A helical minibinder against a Marinobacter TetR regulator

A tryptophan, set on a helix among charged side chains, was the most distinctive residue of this site on a TetR family transcriptional regulator from Marinobacter. The binder was a 64-residue design with two helices. All structures were predictions, and every effect on binding was computed from them rather than measured.

Target sequence: MRYPAHHKAETHKQLVASAGALVKTAGFGTTGVDALMRSVGLTGGAFYGHFRSKTQLFREIIASELDNTRQRLQKLAGRAAGKARYKAMVNDYFSRWHLDHPEDGCPLPGLSSEVARAGDDVKQAYEHGLKELHVILTEELGDDARAWAVIALGVGAVSIGRALASTELQEELLNACRQLAGEQARD

Starting binder: SEEAKEAAIKYLRRLIKKLQKRKEELIKLGEEGKVDPEENQQKVLDTFTPIKKAKAELHDLMLQ

Folding the sequences together gives this model.
Amino acid sequence: MRYPAHHKAETHKQLVASAGALVKTAGFGTTGVDALMRSVGLTGGAFYGHFRSKTQLFREIIASELDNTRQRLQKLAGRAAGKARYKAMVNDYFSRWHLDHPEDGCPLPGLSSEVARAGDDVKQAYEHGLKELHVILTEELGDDARAWAVIALGVGAVSIGRALASTELQEELLNACRQLAGEQARD
Amino acid sequence: SEEAKEAAIKYLRRLIKKLQKRKEELIKLGEEGKVDPEENQQKVLDTFTPIKKAKAELHDLMLQ
């Protein structure tokens, strides 16, 4: 018996998630449709059964991956109370793990420049997801300007850090940025 | 304990590597045309959830 309609929707989510992991590591513009589909065990022809275009896939990846980042941050904060909520977010985002595992991380460090060169529908998905992250950080910091600054700092720390060849220099950068981000929660 | 934490980290790293190897084997079987493509595609997709779960558990342990 063929799968019901909700199974196809579940398969679609799995495809977006799997493609998102690849794209966060390899880049979107350099990854062909065939390579994307092969990474999830499909042929390139199966692509058009799920997506009308490569741009639609990119939009869905951006939306899904920013939602994953939002959910991760809320989960970390939910384990803590008071100032420890924000500290948990900072420690996770500015971590060696996040630097070393782009496939599991926030889409902003690796994909923001590609979104900047994409069409309006991709940019709108990016903006929506980014605003939701900003709301979360504004709630923790009590200051919307500092929330923007922390977002930019985290994206900069991780994106620059991944471009460095020296592990020691990576640690120096992460430690400096993590400390500065943590200081933003001071009363 | 720190000994239990280190053992869990080691186990999760081995589990992730094993699962990733299985995923790559399934992709290769599909490329070689030796298996039913629709059935094999679902097997590849089904590896993603346990890999993601194991990675999340490892991530949480390393932040402690």
């Amino acid at each position: 018996m063929r799968y019901p309609a909700h199974h196809k929707a579940e398969t679609h989510k799995q495809l977006v998630a799997s493609a998102g992991a690849l794209v966060k590591t390899a880049g979107f513009g350099t990854t062909g449709v065939d390579a994307l589909m092969r990474s999830v065990g499909l042929t390139g022809g199966a692509f058009y059964g799920h997506f009308r275009s490569k741009t639609q896939l990119f939009r869905e990846i951006i939306a899904s991956e920013l939602d994953n980042t939002r959910q991760r941050l809320q989960k970390l904060a939910g384990r803590a109370a008071g100032k420890a909520r924000y500290k948990a977010m900072v420690n996770d985002y500015f971590s060696r793990w996040h630097l070393d595992h782009p496939e599991d991380g926030c889409p902003l460090p690796g994909l923001s420049s590609e979104v900047a060169r994409a069409g309006d529908d991709v940019k709108q998905a990016y903006e929506h997801g980014l605003k939701e992250l900003h709301v979360i950080l504004t709630e923790e910091l009590g200051d919307d300007a500092r929330a923007w600054a922390v977002i930019a700092l985290g994206v900069g720390a991780v994106s620059i850090g991944r471009a460095l060849a020296s592990t020691e220099l990576q640690e120096e950068l992460l430690n400096a940025c993590r400390q500065l981000a943590g200081e933003q929660a001071r009363d | 304990s720190e000994e239990a934490k280190e053992a869990a980290i080691k186990y999760l790293r081995r589990l992730i590597k094993k699962l990733q190897k299985r995923k790559e084997e399934l992709i290769k079987l599909g490329e070689e045309g030796k298996v039913d493509p629709e059935e094999n595609q679902q097997k590849v997709l089904d590896t993603f959830t346990p890999i993601k779960k194991a990675k999340a558990e490892l991530h949480d342990l390393m932040l402690q």

The binder's second helix began with most of the contacts. Its Q41, V44, L45 and F48 lay against the target's Q14, L15, S18 and V40 to L42. Farther along, its L58, H59 and M62 gathered around the target's tryptophan, W97, while its K55 and D60 paired with opposite charges nearby. Each mutant was compared with the current lead, initially this design.

The mutant carrying E3K and I51A was predicted to bind more readily and became the current lead. Neither position touched the target steadily, before or after. Elsewhere, the binder's F48 gained contact with the target's A17 and A21, and its K23 formed a hydrogen bond to the backbone of target S39, while its K55 lost salt bridges to target E103 and D104. The helices may have settled differently, but neither substitution could be credited alone.

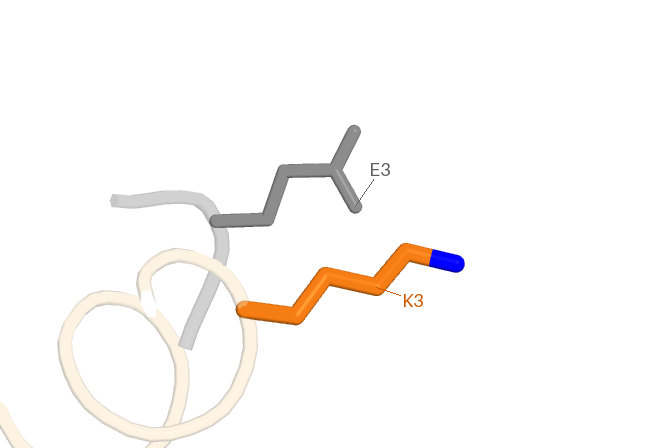
Binder E3K, with the old side chain gray and the new one orange; target residues, blue in these close-ups, are too distant to appear. Each close-up shows one of several predicted models, with close polar atoms joined by dashes; a bond that most other predictions lack is treated as absent in the text.

When I27Y and K55E were introduced together, predicted binding weakened. The binder's I27 had rested against the target's R38 and S39, whereas tyrosine only grazed R38. K55 had lain against target D104, and glutamate put a negative charge beside both that residue and E103. Charge repulsion and poorer packing were both plausible causes.

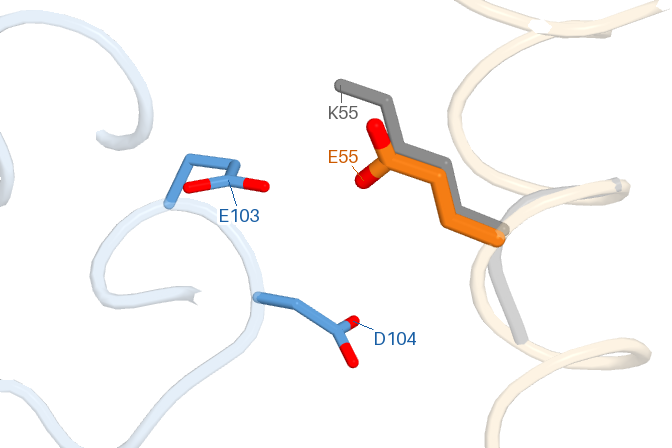
Binder K55E beside target E103 and D104.

The computed effect of K23S with H59V was unfavorable. The binder's K23 had reached the backbone of target S39, and its H59 had hydrogen-bonded to target R72, D92 and W97. Serine is much shorter than lysine, and a valine side chain cannot form hydrogen bonds. The mutant could not be placed reliably on the target, so its new contacts were unknown.

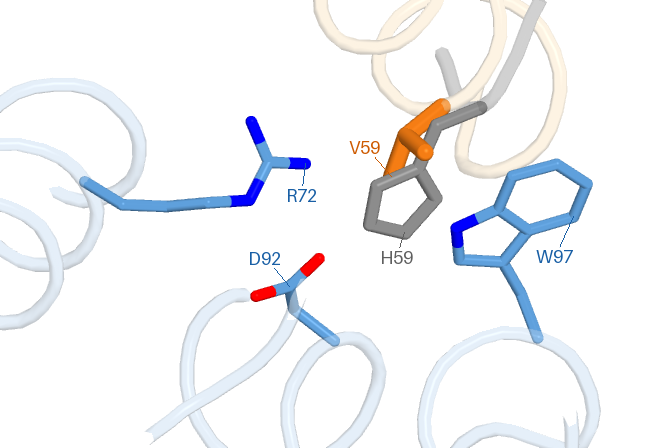
Binder H59V with target R72, D92 and W97.

With E31A, the binder was expected to bind about as before, and the substitution was not kept. Alanine gave up the salt bridge to the target's R38, while the binder's K55 regained one to target E103. The R38 pairing seemed dispensable, as salt bridges exposed to water often are.

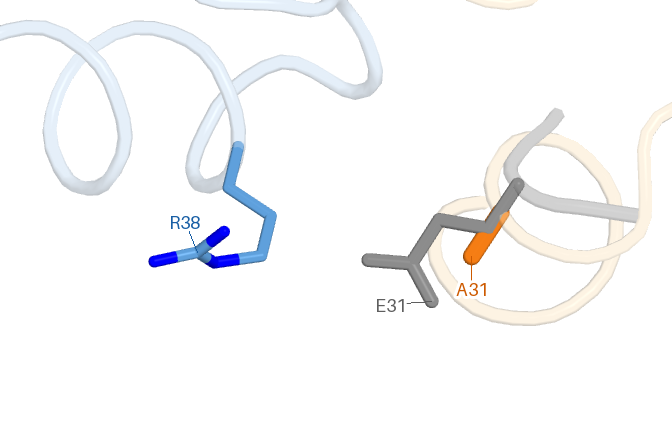
Binder E31A near target R38.

Introducing Q41L greatly improved predicted binding, and this mutant became the current lead. Glutamine had touched the target's L42, whereas leucine lay against T11, V40 and L42. The binder's I27 also gained contact with target V40 and G41. A nonpolar side chain probably suited this largely hydrophobic patch because it could be buried without leaving an amide short of hydrogen-bond partners.

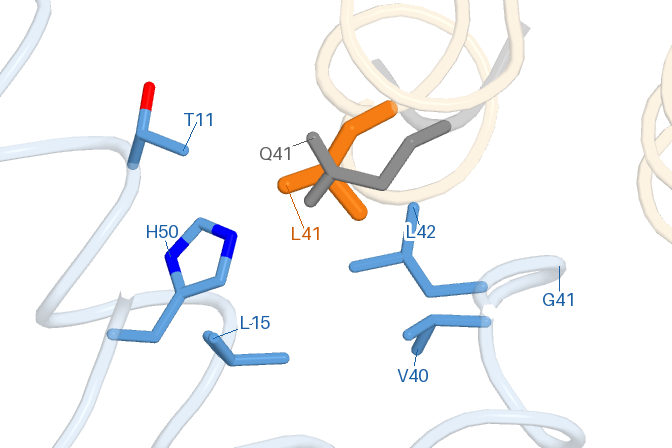
Binder Q41L among target T11, L15, V40, G41, L42 and H50.

P37F with H59M was strongly unfavorable in the prediction. The binder's P37 had only brushed the target's G41 and L42, while its H59 had sat against target R72 and W97 and hydrogen-bonded to D92. No dependable model of the complex emerged. Methionine lacks histidine's polar ring, and phenylalanine might have disturbed the start of the second helix. Both mutants that replaced H59 fared badly, though each carried another substitution.

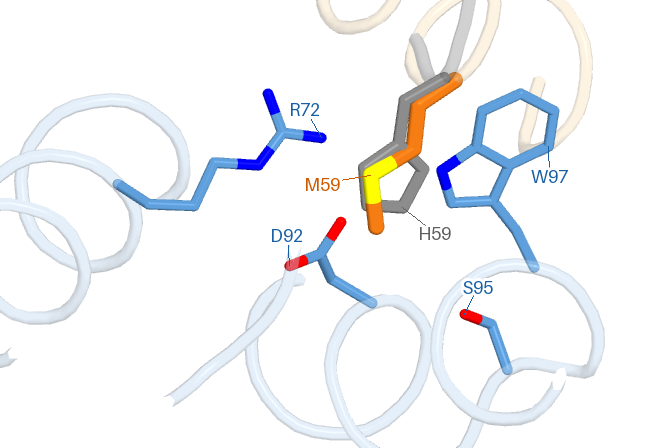
Binder H59M with target R72, D92, S95 and W97.

The E38K mutant was predicted to bind less readily. The binder's glutamate had touched the target's L42 and hydrogen-bonded to H50, and lysine made no lasting contact. The binder's L45 also lost touch with target T11, and its K23 with S39. Losing the glutamate's interactions may have loosened this end of the interface.

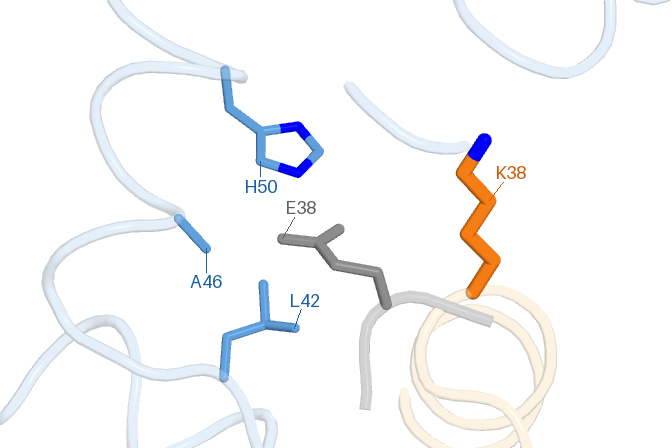
Binder E38K near target L42, A46 and H50.

When R13K was introduced, modelled binding was essentially unchanged, and the current lead stood. Neither side chain at this first-helix position engaged the target, and the exchange preserved the positive charge.

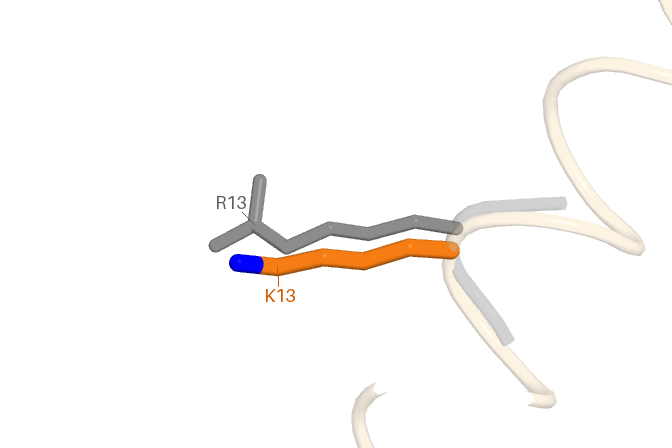
Binder R13K, with no target residue near enough to draw.

The computed effect of D46S was neutral, and it was set aside. Aspartate had made only glancing contact with the target's Q14, and serine made none that persisted. The binder's Q42 also lost its hydrogen bond to Q14, apparently at little cost.

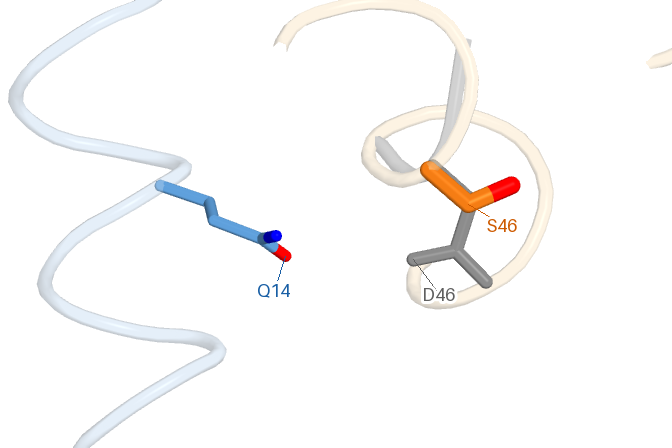
Binder D46S near target Q14.

With L45F, the binder was expected to bind less readily. Leucine had fitted against the target's T11, Q14 and L15. Phenylalanine kept Q14 and L15 but traded T11 for V40, and the binder's Q42 lost its hydrogen bonds to target T11 and Q14. The rigid ring may have fitted poorly enough to displace its neighbors.

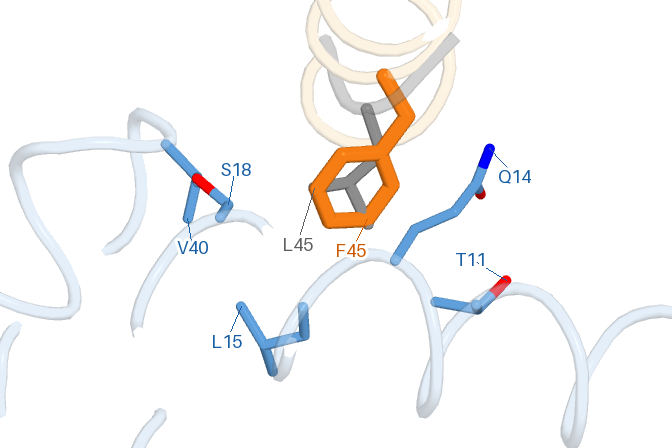
Binder L45F among target T11, Q14, L15, S18 and V40.

Introducing K55F and L58Q sharply weakened predicted binding. The binder's K55 had lain against the target's D104, and its L58 against W97. The mutant's position on the target was too uncertain to read contacts from. It exchanged a charge beside an acidic patch for a hydrophobic ring, and a nonpolar partner of the tryptophan for an amide, and either could have been costly.

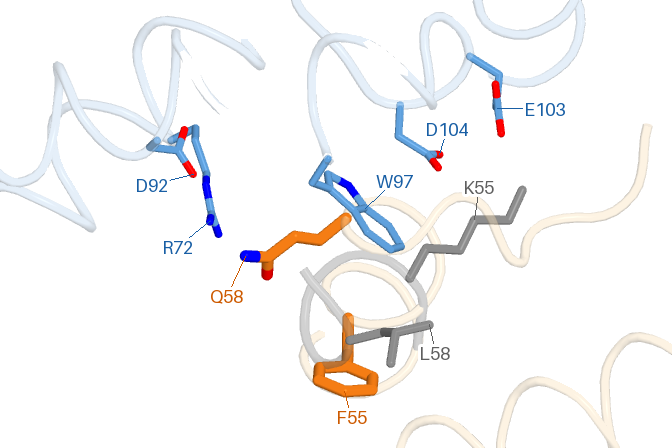
Binder K55F and L58Q, laid onto the earlier design's pose, with target R72, D92, W97, E103 and D104.

P50A had a favorable computed effect and was carried forward into the current lead. Neither residue made steady contact with the target. The binder's I27 gained contact with target S39, while its K23 lost the bond to that residue and its E38 left target L42. These shifts did not clearly explain the gain. Proline interrupts a helix's backbone hydrogen bonds, so alanine may have steadied the second helix between its contact patches.

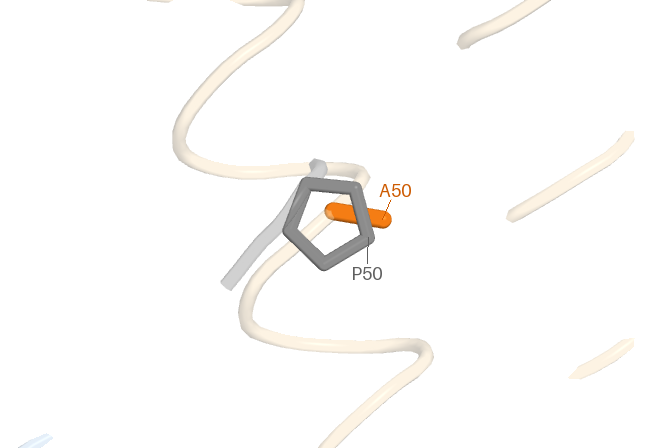
Binder P50A, with no target residue near enough to draw.

The D60E mutant was predicted to bind much as before and was not adopted. Aspartate had formed salt bridges with the target's R72, K75 and R79, and glutamate kept those to the arginines. This basic cluster appeared to accept an acid of either length.

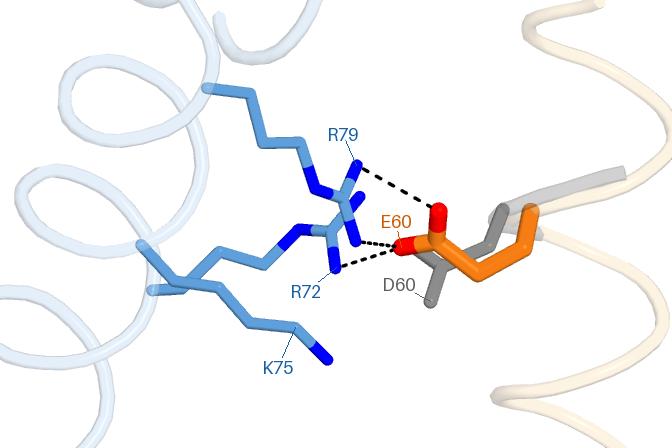
Binder D60E facing target R72, K75 and R79.

When L45A was introduced, modelled binding fell steeply. Of leucine's partners on the target, T11, Q14 and L15, alanine retained only Q14. The binder's L41 picked up T11 and L15, but evidently did not compensate. A methyl group probably left too much of the space unfilled.

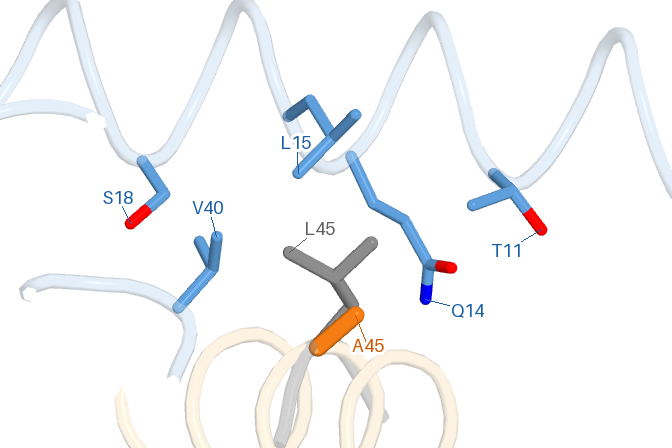
Binder L45A among target T11, Q14, L15, S18 and V40.

D46N with K55Q was neutral in the prediction, and neither was kept. Asparagine preserved the hydrogen bond that the binder's D46 now made to the target's Q14. Glutamine gave up K55's salt bridges to target E103 and D104, but hydrogen-bonded to E103 and lay against W97 and D104. A neutral polar residue thus seemed adequate at position 55, where the mutants with glutamate or phenylalanine had done worse.

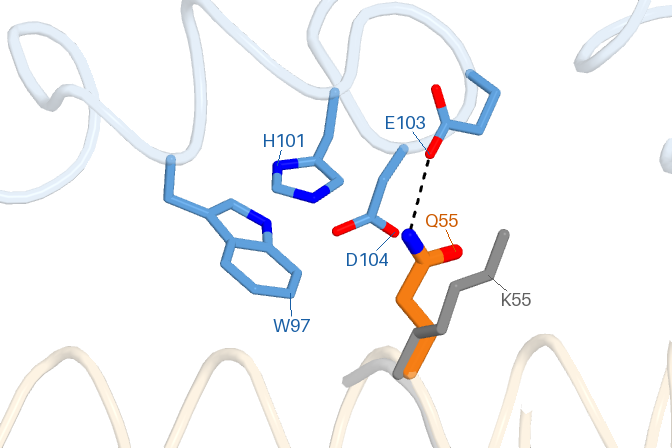
Binder K55Q with target W97, H101, E103 and D104.

With L45W, the binder was expected to bind far less readily. Tryptophan touched the target's Q14 and L15 but lost leucine's contact with T11. The binder's I27 and L41 both came away from target V40, suggesting that the bulky ring pushed the surfaces apart. Together with L45F and L45A, this pointed to a space suited to leucine's size and shape.

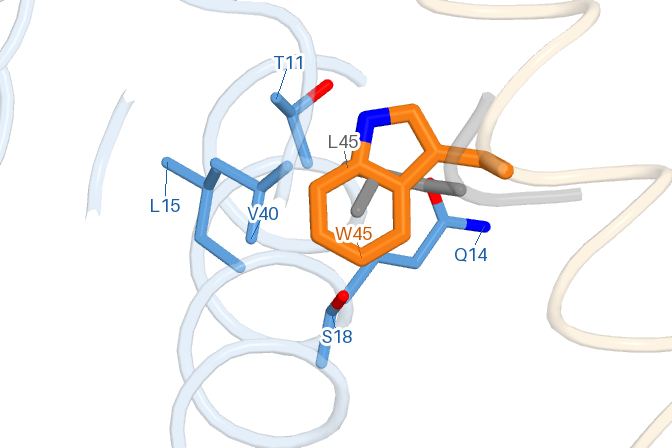
Binder L45W among target T11, Q14, L15, S18 and V40.

Introducing E38K again, now with P50A present, left predicted binding essentially unchanged, and it was not kept. The binder's glutamate here only skimmed the target's Y3 and H50, and lysine again found no steady partner. The earlier penalty probably reflected contacts that this lead no longer made, so the substitution's cost appeared to depend on its background.

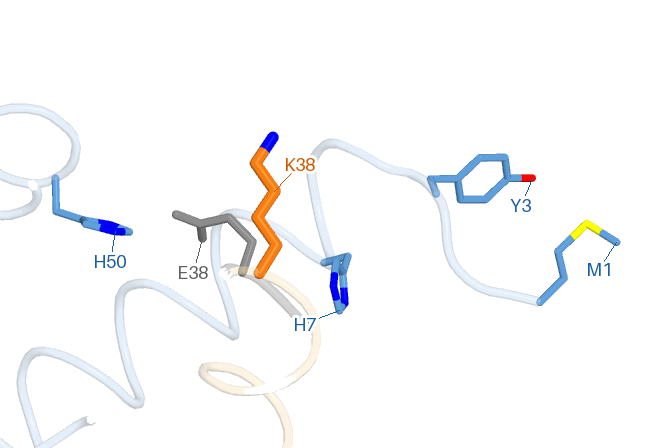
Binder E38K near target M1, Y3, H7 and H50.

The best design overall carried E3K, Q41L, P50A and I51A. Its interface was modelled with confidence, and its predicted binding was far better than at the start.

Final binder: SEKAKEAAIKYLRRLIKKLQKRKEELIKLGEEGKVDPEENLQKVLDTFTAAKKAKAELHDLMLQ

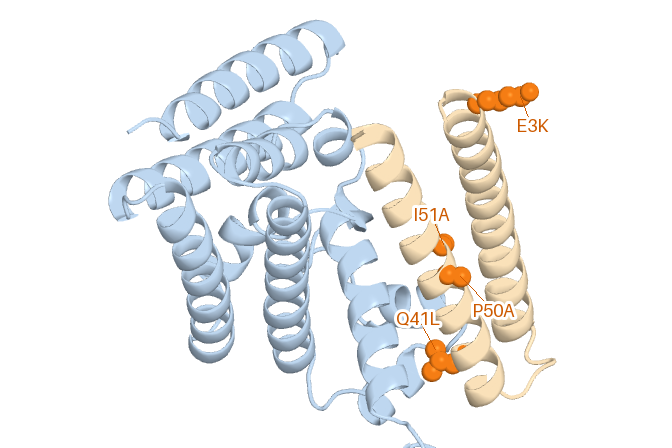
The final complex, with the target pale blue, the binder pale orange and the side chains that differ from the start as orange spheres.

The predictions favored a binder that spanned two patches with an uninterrupted helix, with alanine preferred to proline at binder position 50. At the patch formed by the target's T11, Q14, L15, V40 and L42, they most clearly favored leucine at binder positions 41 and 45. Glutamine at 41 did much worse, and both alanine and aromatic rings at 45 were changes to avoid. The binder's I27 and V44 added nonpolar contact around target V40, its F48 covered target A17, S18 and A21, and its Q42, D46 and T49 hydrogen-bonded to target Q14, though not all of these were tested.

Around the target's W97, the predictions favored keeping the binder's nonpolar L58 and hydrogen-bonding H59, on the weaker evidence of paired substitutions, with the untested M62 alongside. Paired substitutions also suggested lysine or glutamine at binder position 55, facing target E103 and D104, and argued against an acid or an aromatic ring there. Either acid served at binder position 60, opposite the target's R72, K75 and R79. Changes at binder positions 13, 31 and 46 mattered little, so the models put close nonpolar fit ahead of preserving every peripheral salt bridge or hydrogen bond.